# Mutating a nanobody against Entamoeba peptidyl-tRNA hydrolase

The starting design is a nanobody modelled with all three binding loops, or CDRs, against peptidyl-tRNA hydrolase from Entamoeba.

Target: MEYKMVLCVRNDIPMSIGKKCSQCAHAAIGCFQKAMEISPECIIEWENQGAKKVVVKIEDVKEFEVMKQTYEELGILYYEVVDAGRTEINPGTITVLGVGPGPTVLIDVVTGDKHLL

Starting nanobody: QVQLVESGGGLVQAGGSLRLSCAASGRTDIINITGWFRQAPGKEREFVAAIYLIGGSTYYADSVKGRFTISRDNAKNTVYLQMNSLKPEDTAVYYCAASLGTINVGKEKIYRYWGQGTQVTVSS

Co-folded model of the target and the binder:
């Protein structure tokens, strides 16, 4: 079964390319640490497959709520990145939703129609 | 796609033991988690135990820890629930369930495939 991680980046707020990269890094680390606590065997399988990561854009923070609800029902890990306010956006802003790592077939139920960043 | 068949239920006296089996057939290669749930008369279905089929990590409800052991035989596509030191409150229909997910093993909503159940009755 193919595994991947998807990093869903807010494209409706002002973030530089460097900020988007750092927020994606936070999301990937958060997903990894959470998965190592809960399902370390799934991390090992994802890494053995090459640790695939895909970055997609979203245009509305409300999409995150639908995504989280669906992934809770599917049993797919997610992690929200909230900006600390040290850079170009307001404190407390949700910037990236990290999803997985997990089965591609389940992750794509929601992210399969999102555009690459 | 995936069919699950439970077996091994029956009547046993308190303090006794039973072993339940859950045989999977069909697209068994897509299953990540197999779990056991139970439903007593007049009560909601509750989580009992789960096992990850890769790596073999196990999870138990507090009410069964130390008494029940979940295990797997991947070559036979079968998961077992060894139930020791049985109590009358363990009386229920026991269901095997399978999930493609990787978290929330105690939540029945992640389980896509369900067996028909096997009755376990523990007499005092």
């Amino acid at each position: 079964m193919e595994y991947k991680m998807v990093l869903c980046v807010r494209n409706d707020i002002p973030m530089s390319i460097g900020k988007k990269c750092s927020q994606c890094a936070h999301a990937a680390i958060g997903c990894f640490q959470k998965a190592m606590e809960i399902s370390p065997e799934c991390i090992i399988e994802w890494e053995n497959q090459g640790a695939k990561k895909v970055v997609v854009k979203i245009e509305d923070v409300k999409e995150f709520e639908v995504m989280k609800q669906t992934y809770e029902e599917l049993g797919i890990l997610y992690y929200e990145v909230v900006d600390a306010g040290r850079t170009e956006i307001n404190p407390g802003t949700i910037t990236v939703l990290g999803v997985g790592p997990g089965p591609t077939v389940l992750i794509d139920v929601v992210t399969g129609d999102k555009h690459l960043l | 796609q995936v069919q699950l068949v439970e077996s091994g239920g029956g009547l046993v006296q308190a303090g006794g033991s039973l072993r339940l089996s859950c045989a999977a057939s069909g697209r068994t290669d897509i299953i990540n988690i197999t779990g056991w749930f139970r439903q007593a008369p007049g009560k909601e279905r509750e989580f009992v135990a789960a096992i990850y089929l890769i790596g073999g990590s196990t999870y138990y409800a507090d009410s069964v820890k130390g008494r029940f052991t979940i295990s797997r035989d991947n070559a036979k596509n079968t998961v077992y629930l060894q139930m020791n030191s049985l109590k009358p409150e363990d009386t229920a229909v026991y269901y095997c369930a399978a999930s493609l997910g990787t978290i929330n093993v105690g939540k029945e909503k992640i389980y896509r495939y369900w067996g028909q159940g096997t009755q376990v009755t523990v007499s005092s």

Numbering is sequential along each chain. CDR3 lies along target residues Glu72 to Leu77, CDR2 meets the target's Ile38, Ser39 and Glu41, and CDR1 reaches its Tyr3. Nothing here has been made or tested, so structures and binding effects alike are computed. Each candidate mutates the parent sequence, the best nanobody so far.

## Asn32Phe, Gly55Glu, Ile103His and Asn104Arg

Q: Asn32 and Asn104 hydrogen-bond to target Tyr3 and Glu72 respectively, Gly55 grazes target Glu41, and Ile103 packs against target Ile38 and Gly75 to Leu77. Do these mutations affect binding?

A: They seem to: predicted binding weakens sharply, with no reliable pose. Phenylalanine cannot replace asparagine's hydrogen bond, and Glu55 may repel target Glu41, but the effects cannot be separated.

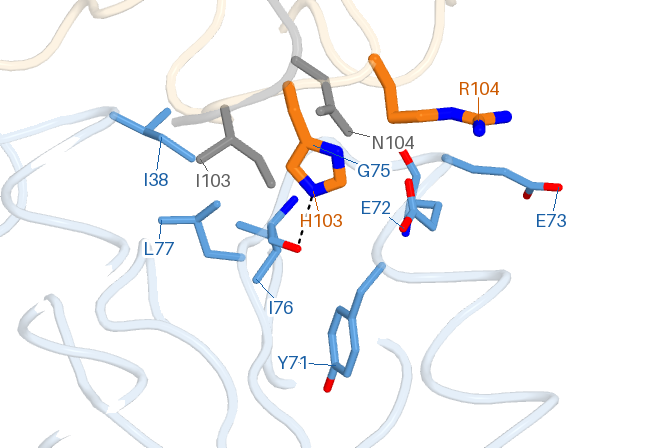
Ile103His and Asn104Arg near target Ile38, Glu72 and Gly75, with old side chains gray, new ones orange and target residues blue. Only one of the repeated predictions is pictured each time, with dashes for its possible hydrogen bonds; a bond that most other predictions lack is treated as absent in the text.

## Tyr52Phe, Ile54Val, Ser57Asp and Arg112Tyr

Q: Tyr52 rests on target Ser39, Ile54 and Ser57 meet target Glu41, and Arg112 brushes target Leu74. Does this candidate improve or worsen binding?

A: It worsens predicted binding greatly, and its placement is uncertain. One possible cause is Asp57, which puts a negative charge where serine hydrogen-bonded to the target's glutamate.

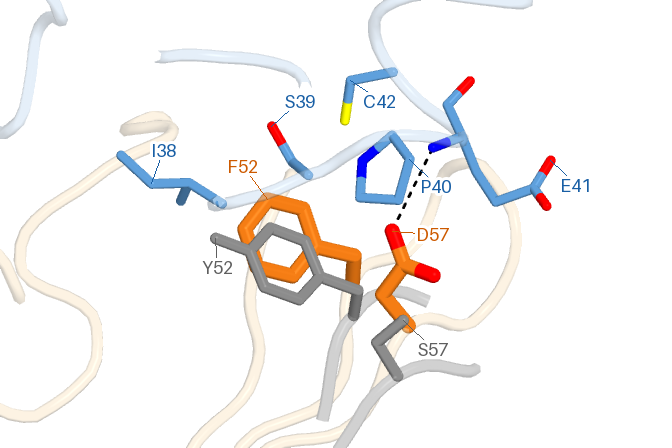
Ser57Asp and Tyr52Phe near target Ser39 and Glu41.

## Ile103Thr

Q: Ile103 touches target Ile38 and Gly75 to Leu77, with a backbone hydrogen bond to Gly75. True or false: this candidate binds less tightly than the parent sequence.

A: False; it is predicted to bind more tightly and becomes the parent sequence. Thr103 gives up target Ile38 but keeps the other contacts, while binder Lys109 gains a salt bridge to target Glu73. A smaller, more polar side chain may help the loop settle.

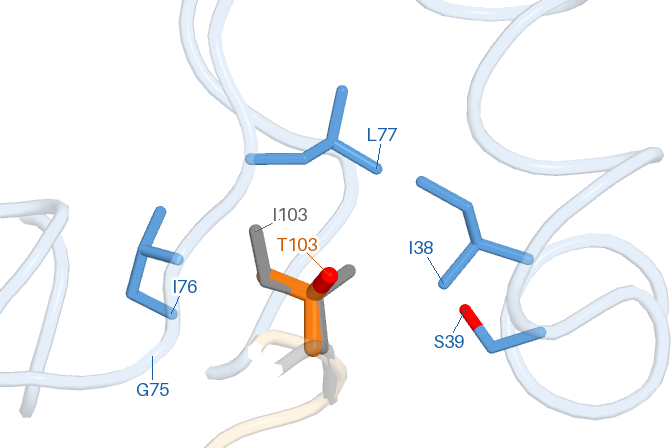
Ile103Thr with target Ile38, Gly75, Ile76 and Leu77.

## Ile30Val, Leu100Tyr, Gly101Gln and Asn104Ser

Q: Ile30 skims target Met1, Leu100 packs against target Leu106, Gly101 lies near target Leu74, Gly75 and Leu106, and Asn104 hydrogen-bonds to target Glu72. Does binding change?

A: It appears to, falling steeply in the prediction, and no clear pose emerges. Tyrosine and glutamine may crowd CDR3, while serine may be too short to reach target Glu72.

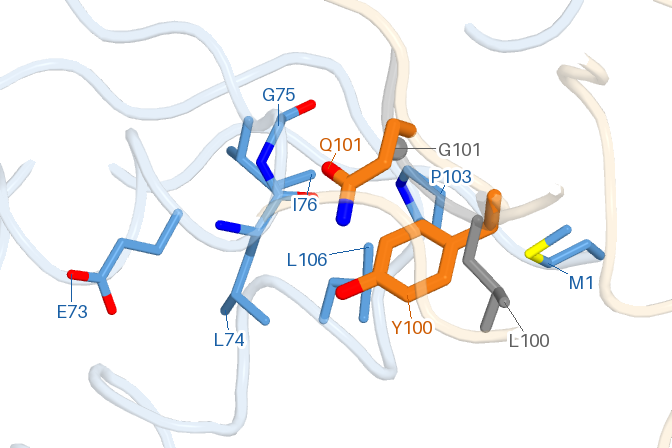
Leu100Tyr and Gly101Gln laid onto the parent's pose, near target Leu74, Gly75 and Leu106.

## Thr103Val and Ile110Leu

Q: Thr103 lies against target Gly75 to Leu77. Ile110 contacts target Leu74 and Gly75 and hydrogen-bonds backbone to backbone with Glu73. Do these mutations help or hurt?

A: They hurt predicted binding badly, leaving no trustworthy pose. Valine resembles threonine without its hydroxyl, and leucine moves isoleucine's branch outward. Either could matter, so conservative mutations are not necessarily safe.

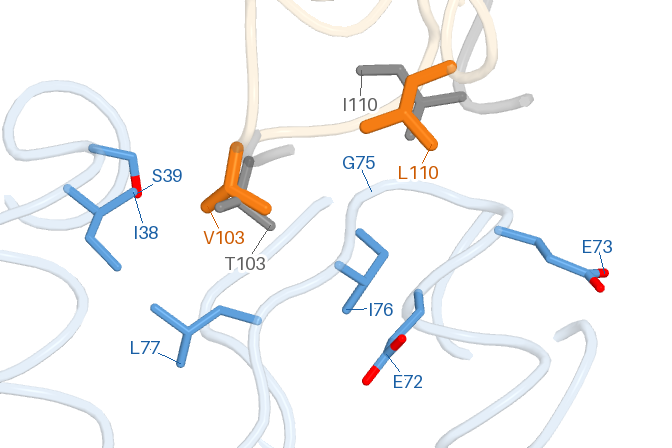
Thr103Val and Ile110Leu near target Glu73, Gly75 and Leu77.

## Ile30Leu and Ile54Met

Q: Ile30 lightly touches target Met1, and in this parent Ile54 only grazes target Glu41. True or false: these mutations loosen binding.

A: False; predicted binding tightens, and both carry forward. Leu30 remains peripheral, Met54 packs against target Glu41 and Glu45, and binder Leu100 picks up target Met1 and Pro103. Methionine's flexible chain may suit the glutamates' hydrocarbon stems, though this candidate alone cannot assign credit.

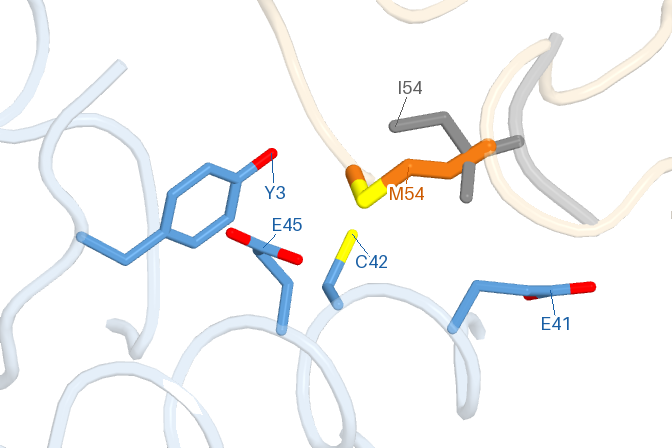
Ile54Met beside target Glu41 and Glu45.

## Leu30Ile, Tyr52Lys, Thr102Leu and Thr103Tyr

Q: Leu30 brushes target Met1 and Tyr52 rests on target Ser39. Thr102 touches target Cys42 and hydrogen-bonds to Ser39 and Gly75, while Thr103 lies along target Gly75 to Leu77. Is binding affected?

A: It seems so: modelled binding is far weaker. Ile30 packs against target Met1, Lys52 hydrogen-bonds to target Ile38's backbone, and Tyr103 trades target Ile76 for Ile38. Leu102 keeps its backbone pairing with target Gly75 but loses threonine's other hydrogen bonds, and binder Tyr59 loses its bond to target Ile38. The bulkier CDR3 side chains may disturb a close polar fit.

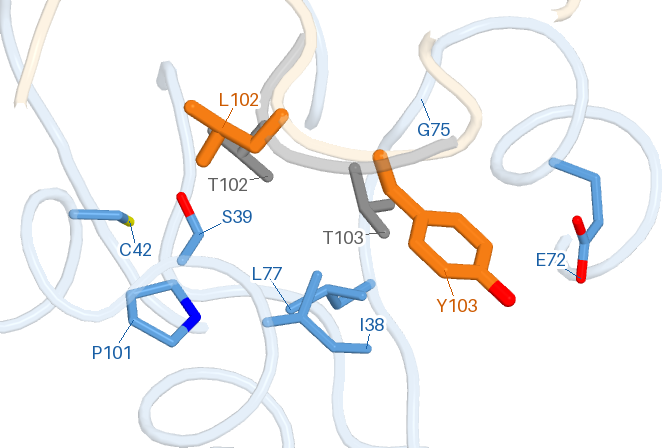
Thr102Leu and Thr103Tyr among target Ile38, Ser39, Cys42 and Gly75.

## Gly55Ala, Tyr59Phe, Leu100Arg and Gly101Ala

Q: Gly55 borders target Glu41, Tyr59 hydrogen-bonds to target Ile38's backbone, Leu100 contacts target Met1, Pro103 and Leu106, and Gly101 skirts target Leu74, Gly75 and Leu106. Does binding improve or worsen?

A: It worsens markedly in the model, with no dependable placement. Arginine brings charge to a hydrophobic patch, and replacing the glycines may strain the loops.

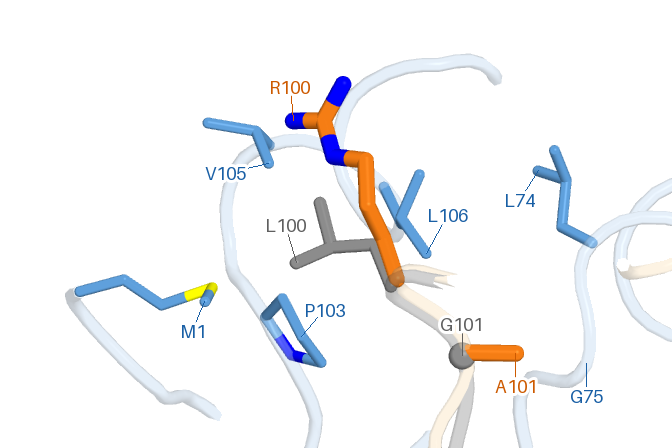
Leu100Arg and Gly101Ala laid onto the parent's pose, near target Met1, Pro103 and Leu106.

## Leu30Ile

Q: Leu30 makes only glancing contact with target Met1. True or false: restoring isoleucine weakens binding.

A: False; predicted binding is roughly equal, and the parent sequence stays. Ile30 is just as peripheral. Binder Leu100 loses target Met1 and Pro103, and Thr102 loses a hydrogen bond to target Gly75, at little apparent cost. This suggests that Ile54Met supplied most of the earlier pair's gain.

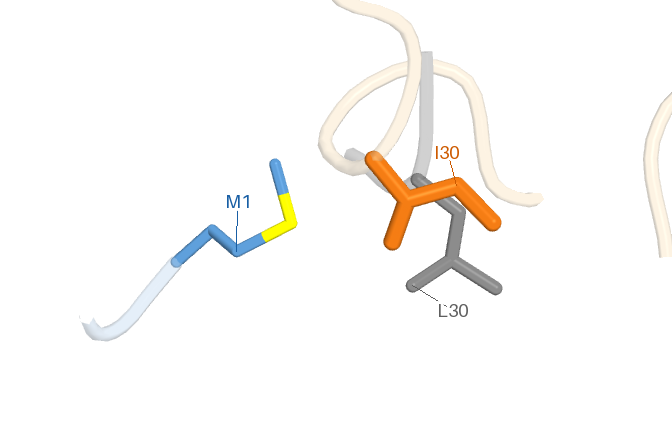
Leu30Ile beside target Met1.

## Met54Ala and Leu100Ile

Q: Met54 lies against target Glu41 and Glu45, and Leu100 against target Met1, Pro103 and Leu106. Do these mutations alter binding?

A: They appear to: predicted binding weakens. Ala54 keeps only target Glu41, and Ile100 only target Leu106. Binder Leu30 now packs against target Met1, and Gly55's backbone hydrogen-bonds to target Glu41, but in this setting these gains may not repay the lost packing.

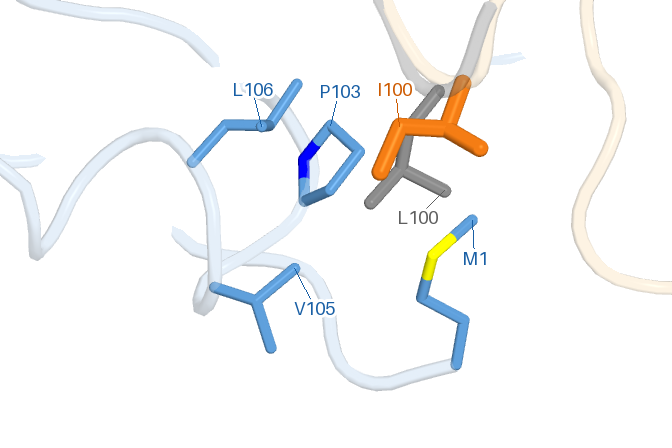
Leu100Ile with target Met1, Pro103 and Leu106.

## Asp29Ile, Leu100Arg, Thr102Asn and Thr103Leu

Q: Asp29 grazes target Met1 and Leu100 covers the patch around target Leu106. Thr102 touches target Ser39 and Cys42, and both threonines hydrogen-bond to target Gly75. Is binding better or worse?

A: Far worse, by prediction, and the pose is unresolved. Arginine again faces hydrophobic residues, and replacing both threonines may unsettle the backbone pairing.

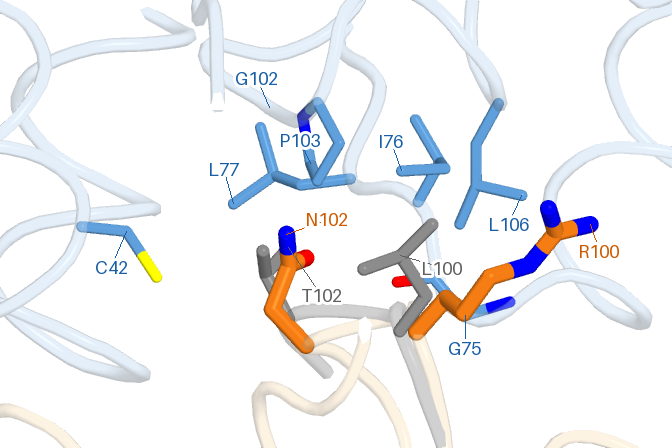
Thr102Asn and Leu100Arg laid onto the parent's pose, near target Cys42, Gly75 and Leu106.

## Leu53Met, Met54Ala, Tyr59His and Leu100Ile

Q: Leu53 has no persistent target contact. Met54 meets target Glu41 and Glu45, Tyr59 bonds to target Ile38's backbone, and Leu100 touches target Met1, Pro103 and Leu106. True or false: this candidate binds less tightly.

A: False; it is predicted to bind more tightly, and all four mutations enter the parent sequence. Ala54 touches target Glu41 and Ile100 target Leu106. Binder Leu30 gains packing with target Met1, and Ile110 a backbone bond to target Glu73. Met54Ala and Leu100Ile fared worse as a pair, so Leu53Met, Tyr59His or both make the difference. Neither holds a steady target contact, which leaves the gain unexplained.

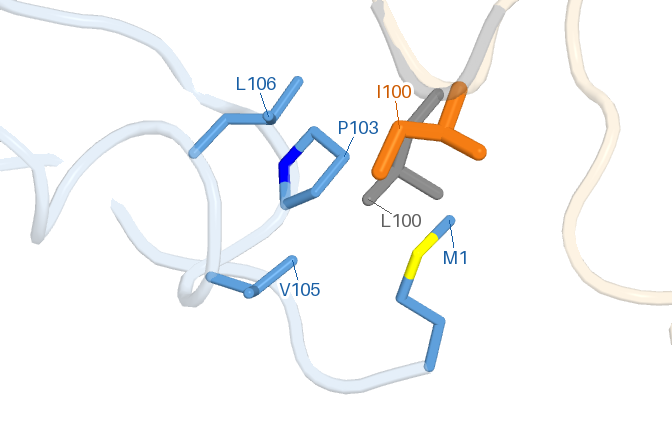
Leu100Ile near target Met1, Pro103, Val105 and Leu106.

## Tyr52Asn, Gly101Ser, Thr103Leu and Lys109Asn

Q: Tyr52 contacts target Ser39, Gly101 and Thr103 lie by target Gly75, and Lys109 forms a salt bridge with target Glu73. Do these mutations affect binding?

A: They seem to: expected binding drops heavily, without a credible pose. Asn109 cannot form a salt bridge, and Leu103 may fit poorly, though neither is tested alone.

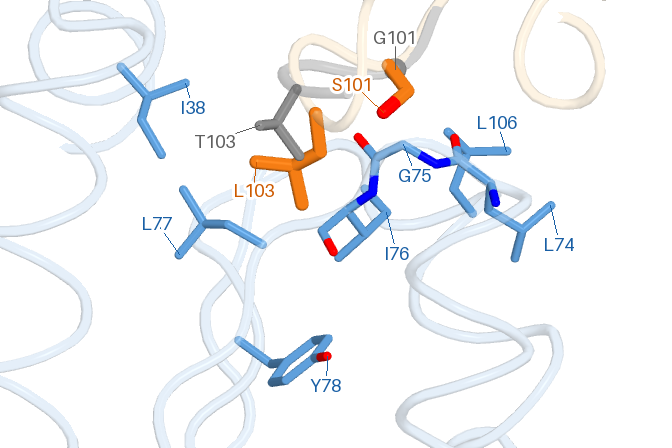
Thr103Leu and Gly101Ser laid onto the parent's pose, near target Leu74, Gly75 and Leu77.

## Ala54Leu, Thr102Pro, Thr103Arg and Ile110Leu

Q: Ala54 touches target Glu41, both threonines pair with target Gly75's backbone, and Ile110 pairs with target Glu73's. Does this candidate strengthen or weaken binding?

A: It weakens predicted binding severely, and no convincing complex forms. Proline has no backbone NH to donate and arginine is far larger than threonine, so the pairing may be disrupted.

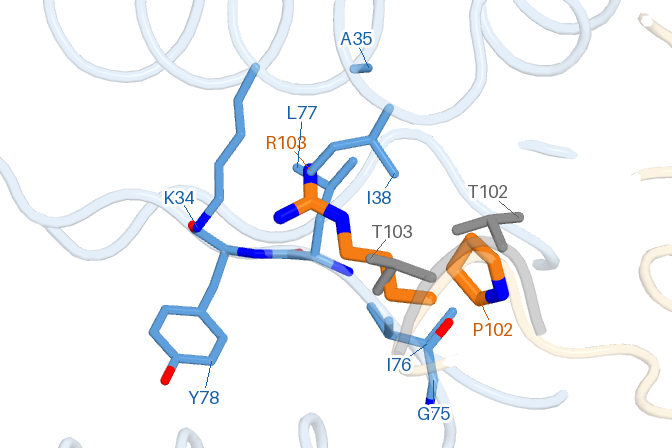
Thr102Pro and Thr103Arg laid onto the parent's pose, near target Ile38, Gly75 and Leu77.

## Asn104His

Q: Asn104 hydrogen-bonds to target Glu72, including its backbone. True or false: histidine here binds less tightly.

A: True; predicted binding is weaker. His104 packs against target Glu72 and Gly75 but loses the hydrogen bonds. Asparagine's compact amide probably supplies a geometry the ring cannot match.

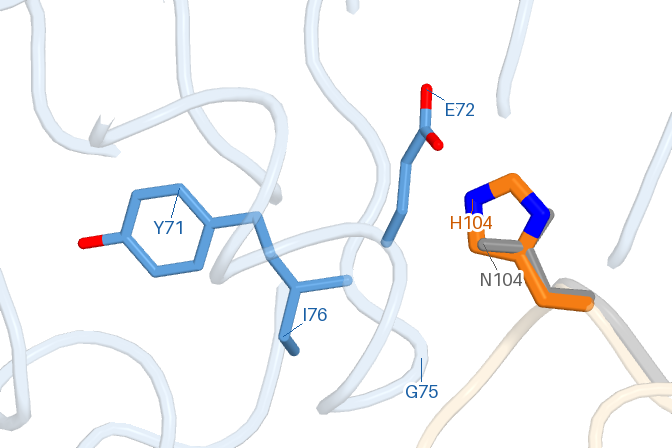
Asn104His beside target Glu72 and Gly75.

## What this target wants

The best design carries Ile30Leu, Leu53Met, Ile54Ala, Tyr59His, Leu100Ile and Ile103Thr. It has a confidently modelled interface and is predicted to bind far better than the start.

Final nanobody: QVQLVESGGGLVQAGGSLRLSCAASGRTDLINITGWFRQAPGKEREFVAAIYMAGGSTHYADSVKGRFTISRDNAKNTVYLQMNSLKPEDTAVYYCAASIGTTNVGKEKIYRYWGQGTQVTVSS

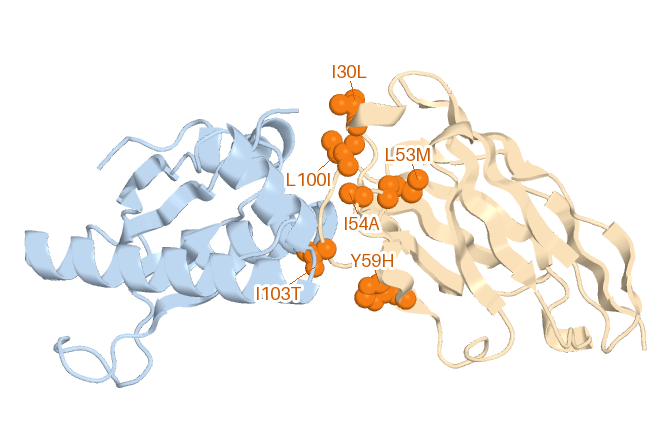
The final complex, with the target pale blue, the binder pale orange and side chains that differ from the start as orange spheres.

The predictions favor a CDR3 that pairs with the target's backbone, through Thr102 and Thr103 at Gly75 and through Ile110 at Glu73. Single mutations give the clearest support for small polar side chains: threonine over isoleucine at binder position 103, and asparagine over histidine at 104. Binder Lys107 and Lys109 complement target Glu72 and Glu73, while an aliphatic residue at 100 covers target Leu106.

Around this core, binder Asn32 hydrogen-bonds to target Tyr3, and Tyr52 rests on target Ser39. Binder position 30 accepts leucine or isoleucine, and whether methionine or alanine serves at 54 seems to depend on the other mutations.

The predictions disfavor bulky residues at binder positions 102 and 103, arginine at 100, replacing Gly101 and adding acids near target Glu41. These warnings are tentative, because each comes from candidates with several mutations.